Substitutions in a minibinder against a Paenibacillus DUF1292 protein

The binder covered a stretch of β-strands on its target, a DUF1292 domain-containing protein from Paenibacillus. Aliphatic and aromatic side chains lay on this surface, with polar and charged residues among them and in the surrounding loops. The 80-residue binder met it mainly with its first and third helices.

Target sequence: MMKYGAEHEEHQFDLKFREAEERGQWRDLYLDLTFKAGQAQPEDLEDPSVLVICNQHGDIVQIVLHDGGCDCEFQFTPMEKAQIEDFVAKHVSV

Starting binder: GPPSLFSLIAELLDLAFEIEENPNVDFEEIKRRLEEVIERGRGKPKGIFLDMLDYMERKARERGVYDFDLDELRERVERR

Co-folded model of the target and the binder:
Amino acid sequence: MMKYGAEHEEHQFDLKFREAEERGQWRDLYLDLTFKAGQAQPEDLEDPSVLVICNQHGDIVQIVLHDGGCDCEFQFTPMEKAQIEDFVAKHVSV
Amino acid sequence: GPPSLFSLIAELLDLAFEIEENPNVDFEEIKRRLEEVIERGRGKPKGIFLDMLDYMERKARERGVYDFDLDELRERVERR
Repeated sequence: MMKYGAEHEEHQFDLKFREAEERGQWRDLYLDLTFKAGQAQPEDLEDPSVLVICNQHGDIVQIVLHDGGCDCEFQFTPMEKAQIEDFVAKHVSV
Repeated sequence: GPPSLFSLIAELLDLAFEIEENPNVDFEEIKRRLEEVIERGRGKPKGIFLDMLDYMERKARERGVYDFDLDELRERVERR
């Protein structure tokens, strides 16, 4: 995960689909996120989860990291986004 | 007050929808609106903007529009 102006670390996650919500022409996917054993969760990230925003064709448009259900200053690296994209493609009906 | 991340994402999504679905979209107007959103989004995670710029270029190319170039905006975001 990357924090603006901070150290860059690549993490491995366990992801679970929680729910989907329609929002106009967009579909929001909420995923539960757990760091794999031996991964160091950043100290200032308390309750991580994922919002994935999809268009009407199921294409992923945005992947947003939440803390306690709200915006935060952390963002996923490209490799971490690839984990999430793969999970959605394999495990979530859009 | 400063805009929330959610409100910035919503504005970016509206612009993306126009590129995808409006056959008469004015791409220079899209660029101007993007500049305004990016400027208001100073201090928000760069990845949000960079991902949307990449998405918008892809969707424009899917429509056969190859002269929609966001490199200047991408550089502006990167320099923050």

All structures and outcomes here came from computation, and no affinity was measured. Each trial altered the parent sequence, the best binder up to that point, and was compared with it.

The first trial combined Pro45Glu and Arg80His, and the modelled complex appeared less stable than the parent's. Glu45, in a binder loop, still lay against target Gln75, but His80 lost the arginine's hydrogen bond to target Tyr4. Backbone hydrogen bonds from binder Leu5 to target Asp71 and binder Gly47 to target Gln75 also disappeared. Either substitution could have been responsible.

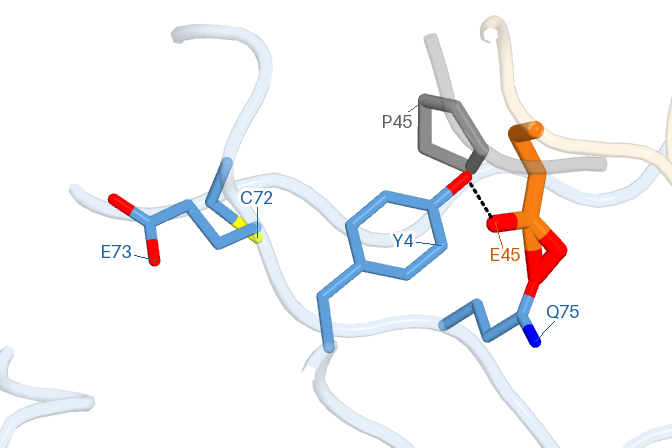
Pro45Glu near target Tyr4, Glu73 and Gln75, with the old side chain gray, the new one orange and target residues blue. The close-ups each come from a single predicted structure, whose polar contacts are dashed; the text goes by what most predictions agree on, which may be fewer bonds.

Phe17Met, in the first helix, was predicted to keep the parent's affinity. Methionine rested on target Gln25 as phenylalanine had, suggesting that this contact needed no aromatic ring. The parent sequence stayed unchanged.

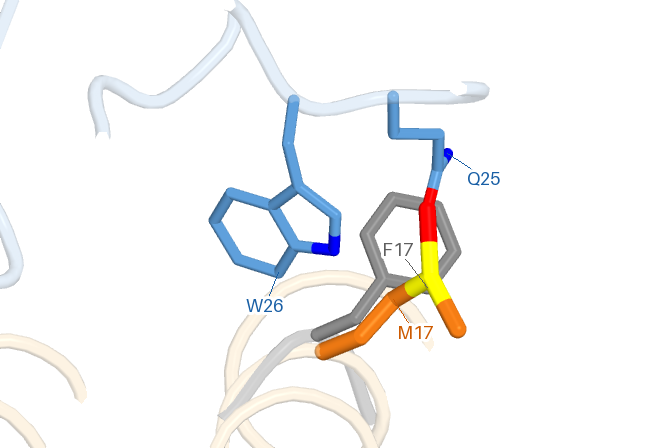
Phe17Met beside target Gln25 and Trp26.

With Leu5Ala and Leu13Ile together, expected binding was far weaker. In the parent's first helix, Leu5 had touched target Asp71, while Leu13 sat on a hydrophobic patch of target Trp26, Ile53 and Val61. The variant could not be placed reliably, so its contacts could not be read, nor the two effects separated.

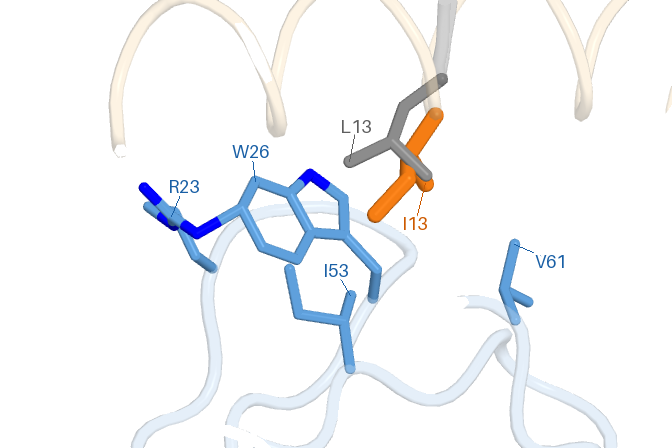
Leu13Ile, one of the paired substitutions, near target Trp26, Ile53 and Val61.

Leu13Phe sent predicted binding sharply down, again leaving no trustworthy binding geometry. Phenylalanine is hydrophobic too, so I inferred that the patch around target Trp26 was selective about shape, and that a rigid ring suited it poorly.

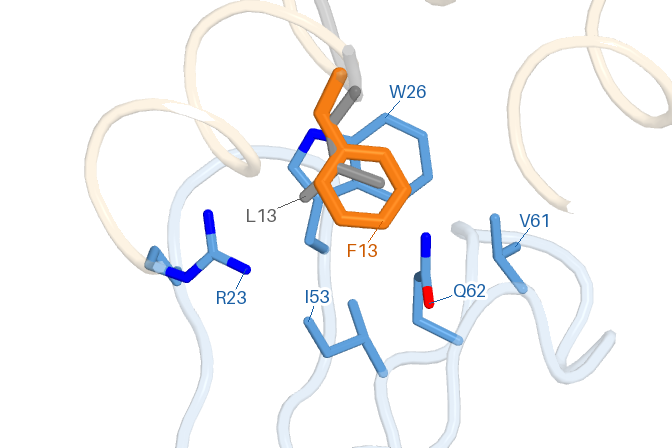
Leu13Phe near target Trp26, Ile53 and Val61.

Ile48His, in the third helix, gave a firmer modelled hold than the parent's. Isoleucine had leaned on target Gln62 and made a backbone hydrogen bond to it. Histidine kept that bond, added another to Gln62 and packed against target Val64, plausibly because its ring offers both polar nitrogens and a flat face. Binder Phe6 also gained a backbone hydrogen bond to target Asp71, and binder Ile9 reached target Gln62. This became the parent sequence.

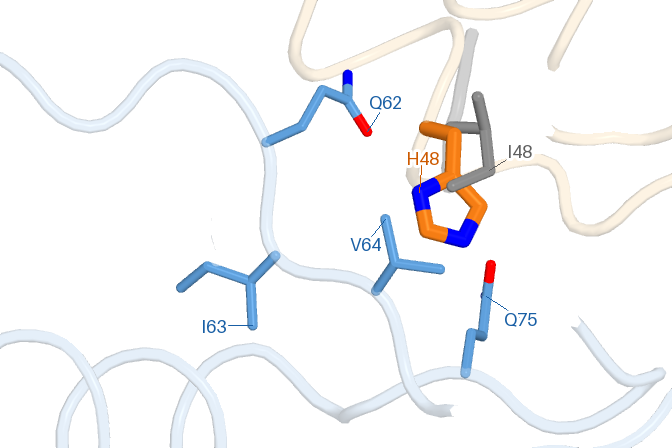
Ile48His beside target Gln62 and Val64.

Carrying Leu13Ile alone, the predicted complex appeared far less stable, with no dependable placement of the binder. This substitution thus needed no help from Leu5Ala to disrupt the model. Isoleucine matches leucine in size but branches nearer the backbone, which may have spoiled the fit to target Trp26, Ile53 and Val61.

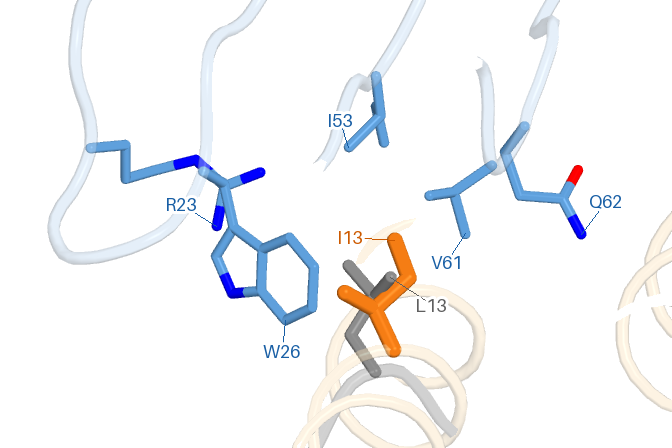
Leu13Ile near target Trp26, Ile53 and Val61.

Tyr55Phe, in the third helix, was predicted to retain the parent's affinity. Removing the hydroxyl cost a hydrogen bond to target Asn55, while the ring stayed on target Val61. Binder Phe17 reached target Trp26, and binder Glu20 bonded to target Asn55, though near the like charge of target Asp59. The hydroxyl seemed dispensable, perhaps through compensation, but the parent kept its tyrosine.

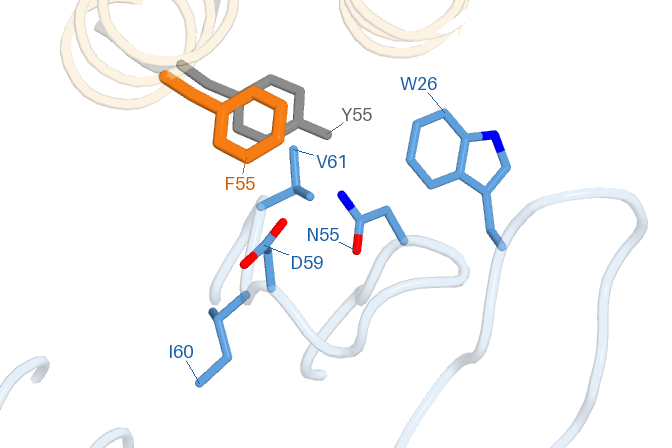
Tyr55Phe near target Asn55, Asp59 and Val61.

For Phe17Tyr, expected binding was on par with the parent's. The ring still lay against target Gln25 and the added hydroxyl found no steady partner, so this substitution was left behind.

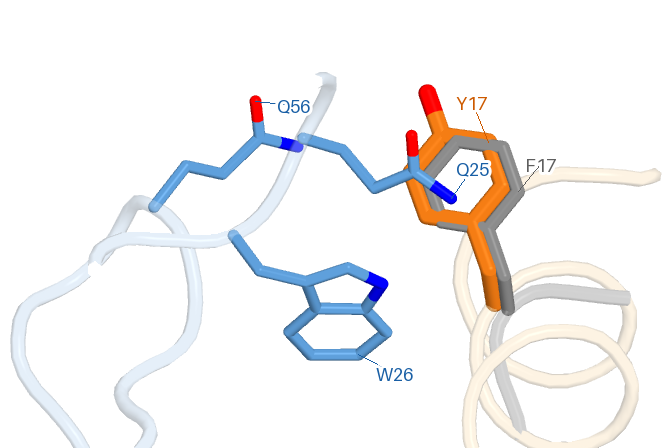
Phe17Tyr near target Gln25, Trp26 and Gln56.

Phe17Trp with Glu20Met brought predicted binding up. The larger ring extended from target Gln25 to Trp26 and Gln56. Glu20 had only grazed target Trp26 and Asn55, and methionine merely brushed Trp26. Broader packing may have helped, as may removing a negative charge near target Asp59, but the trial could not distinguish them. Both substitutions entered the parent sequence.

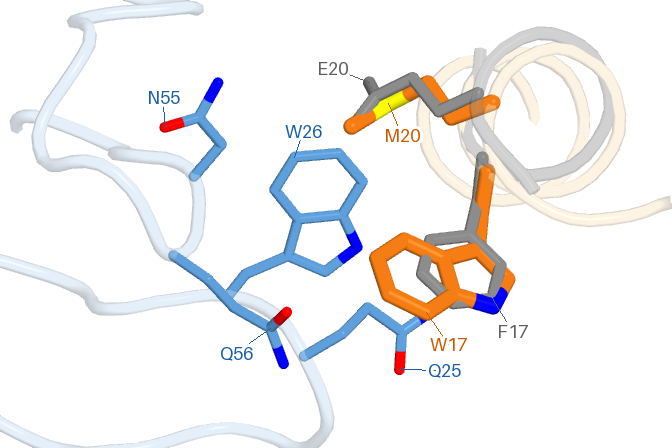
Phe17Trp and Glu20Met near target Gln25, Trp26, Asn55 and Gln56.

Judged against that parent, Phe6Met had a firmer computed hold. Early in the first helix, phenylalanine had contacted target Arg23 and Leu51. Methionine gave up Arg23 but nestled against target Leu51, Val64 and Asp71, keeping the backbone hydrogen bond to Asp71, although binder Leu5 lost its own. A flexible chain probably followed this surface better than a ring. Met6 was carried forward.

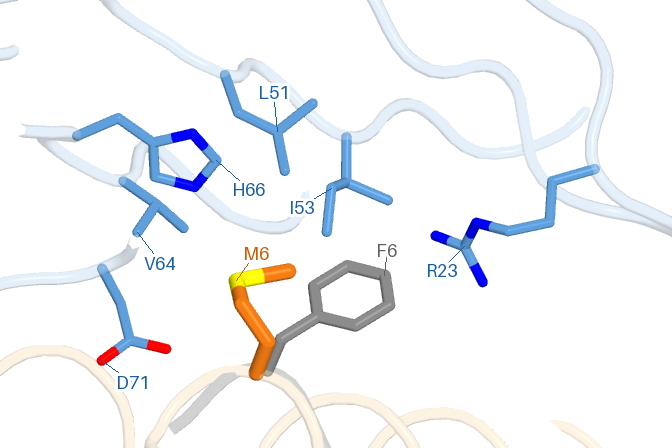
Phe6Met among target Arg23, Leu51, Val64 and Asp71.

With Lys46Met, in the third helix, the modelled complex appeared as stable as the parent's. Both side chains only skimmed target Gln75, so the charge apparently mattered little. Lysine stayed.

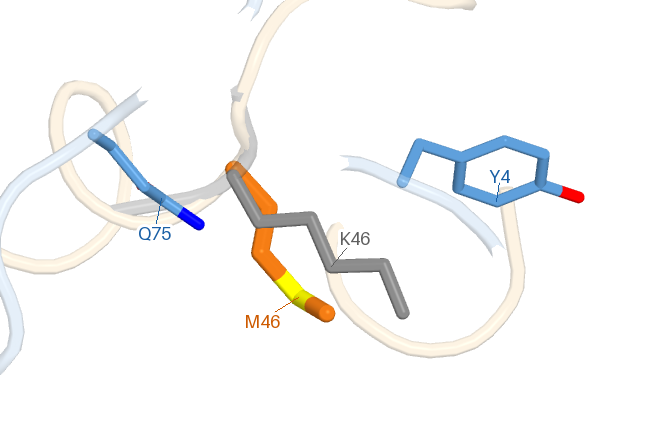
Lys46Met near target Tyr4 and Gln75.

The His48Leu and Met52Phe variant was predicted to lose much of its affinity. Leucine kept the backbone hydrogen bond to target Gln62 but lacked histidine's additional bond and its contact with target Val64. Phe52 covered target Val61 and Gln62 as methionine had. Binder Met6 also came away from target Val64 and Asp71, though binder Leu5 regained its bond to Asp71. The loss fitted the earlier benefit of histidine, but Phe52 may have contributed.

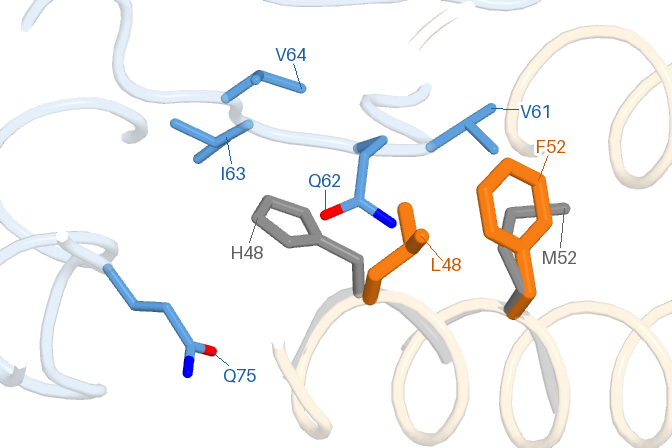
His48Leu and Met52Phe near target Val61, Gln62 and Val64.

For Met6Phe with Pro45Leu, expected binding was far weaker. Phenylalanine kept target Leu51 and the backbone bond to target Asp71, but no longer packed against Val64 or Asp71. Proline had rested on target Glu73 and Gln75, whereas leucine scarcely reached Gln75. New contacts from binder Leu5 and His48 did not compensate. The reversion plausibly undid methionine's benefit, and losing proline may have loosened the loop, though their shares were unresolved.

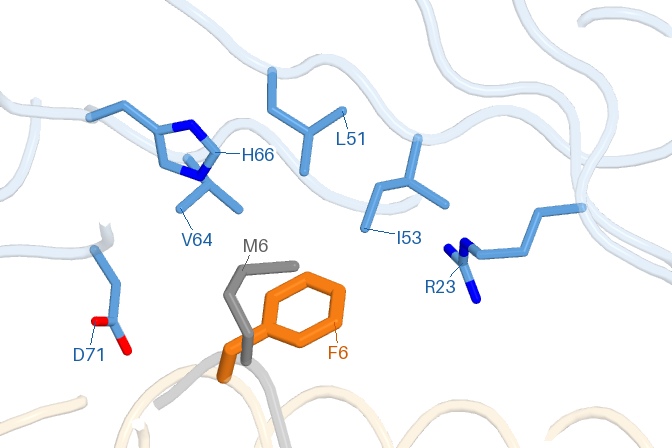
Met6Phe, one of the paired substitutions, near target Leu51, Val64 and Asp71.

Leu13Met took predicted binding down. Methionine touched target Trp26 and Ile53, as leucine did in this parent, and Val61 besides, so the contacts did not explain the decline. As with isoleucine and phenylalanine, hydrophobicity seemed insufficient without leucine's shape.

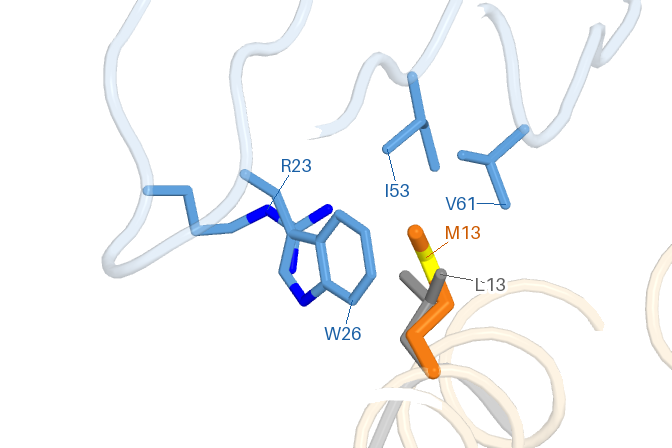
Leu13Met against target Trp26, Ile53 and Val61.

Trp17Leu left the modelled hold neither firmer nor looser. Tryptophan by then rested only on target Gln25, while leucine touched both Gln25 and Trp26. Binder Glu21 reached target Gln25 and binder Leu5 regained its bond to target Asp71, but binder Pro45 left target Glu73. Tryptophan was retained, although this result cast doubt on its part in the earlier paired gain.

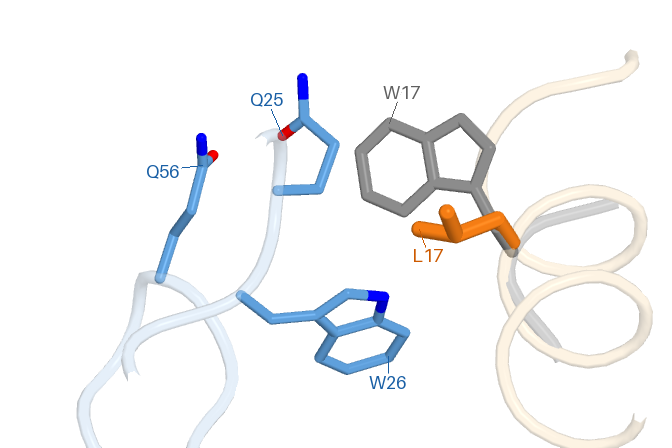
Trp17Leu near target Gln25, Trp26 and Gln56.

Carrying Ile9Arg, in the first helix, the predicted complex appeared far less stable. Isoleucine had contacted only target Gln62. Arginine also reached target Ile53 and Val64 and formed a salt bridge with target Asp71, but binder Met6 lost its packing on target Leu51, Val64 and Asp71. I suspect the long, charged side chain crowded methionine and was costly to bury beside hydrophobic residues.

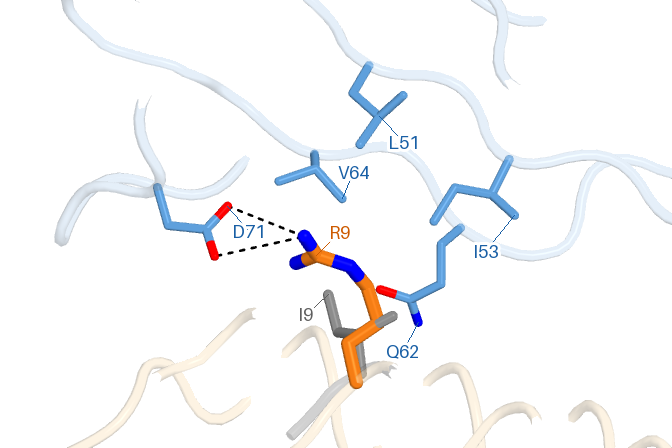
Ile9Arg among target Ile53, Gln62, Val64 and Asp71.

Asp51His, in the third helix, was predicted to lose substantial affinity. Aspartate had formed a salt bridge with Lys81 on a target helix. Histidine instead lay against target Val61 and hydrogen-bonded to its backbone. Binder Met6 and Gly47 lost their backbone bonds to target Asp71 and Gln75, respectively, and binder Pro45 left target Glu73. The charge pair may have helped seat the whole binder.

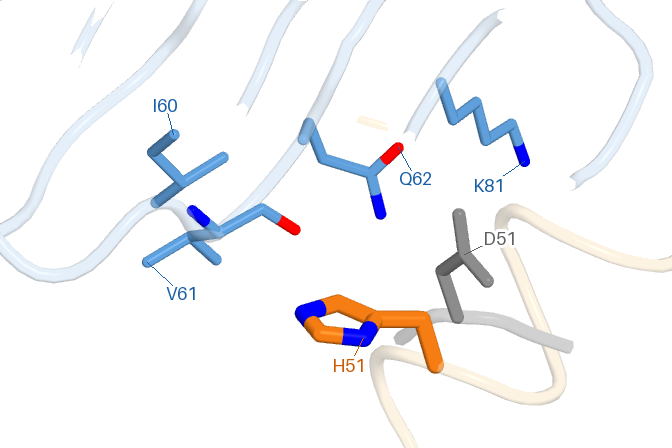
Asp51His near target Val61 and Lys81.

The best design overall therefore carried Phe6Met, Phe17Trp, Glu20Met and Ile48His. It was predicted to bind far better than the starting binder, through a confidently modelled interface.

Final binder: GPPSLMSLIAELLDLAWEIMENPNVDFEEIKRRLEEVIERGRGKPKGHFLDMLDYMERKARERGVYDFDLDELRERVERR

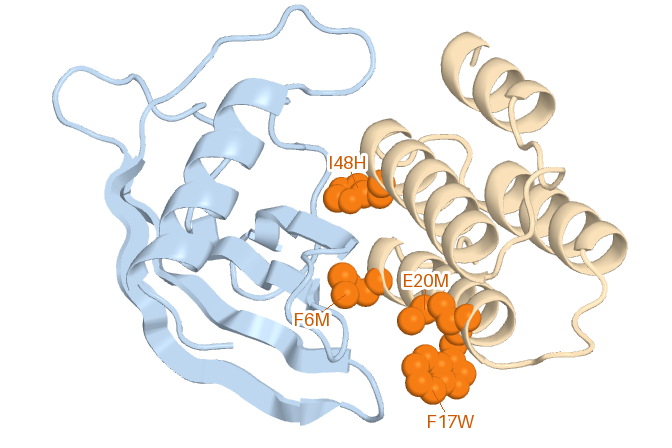
The final complex, with the target pale blue, the binder pale orange and side chains differing from the start as orange spheres.

The predictions favored closely fitted hydrophobic side chains on the binder's first helix: leucine at 13 against target Trp26 and Ile53, flexible methionine at 6 against target Leu51 and Val64, and isoleucine rather than arginine at 9. On the third helix they favored histidine at 48, bonding to target Gln62, and aspartate at 51, opposite target Lys81. Binder Met52 and an aromatic ring at 55 covered target Val61, while binder Lys59 paired with target Asp59 but was never varied. Pro45 seemed worth keeping, although it was only replaced alongside other changes, and the same caution applied to Met20. Binder positions 17 and 46 were tolerant. The changes to avoid were reshaping Leu13, pushing a bulky charge in beside Met6, and trading away the salt bridge to target Lys81, even where the replacement made new contacts.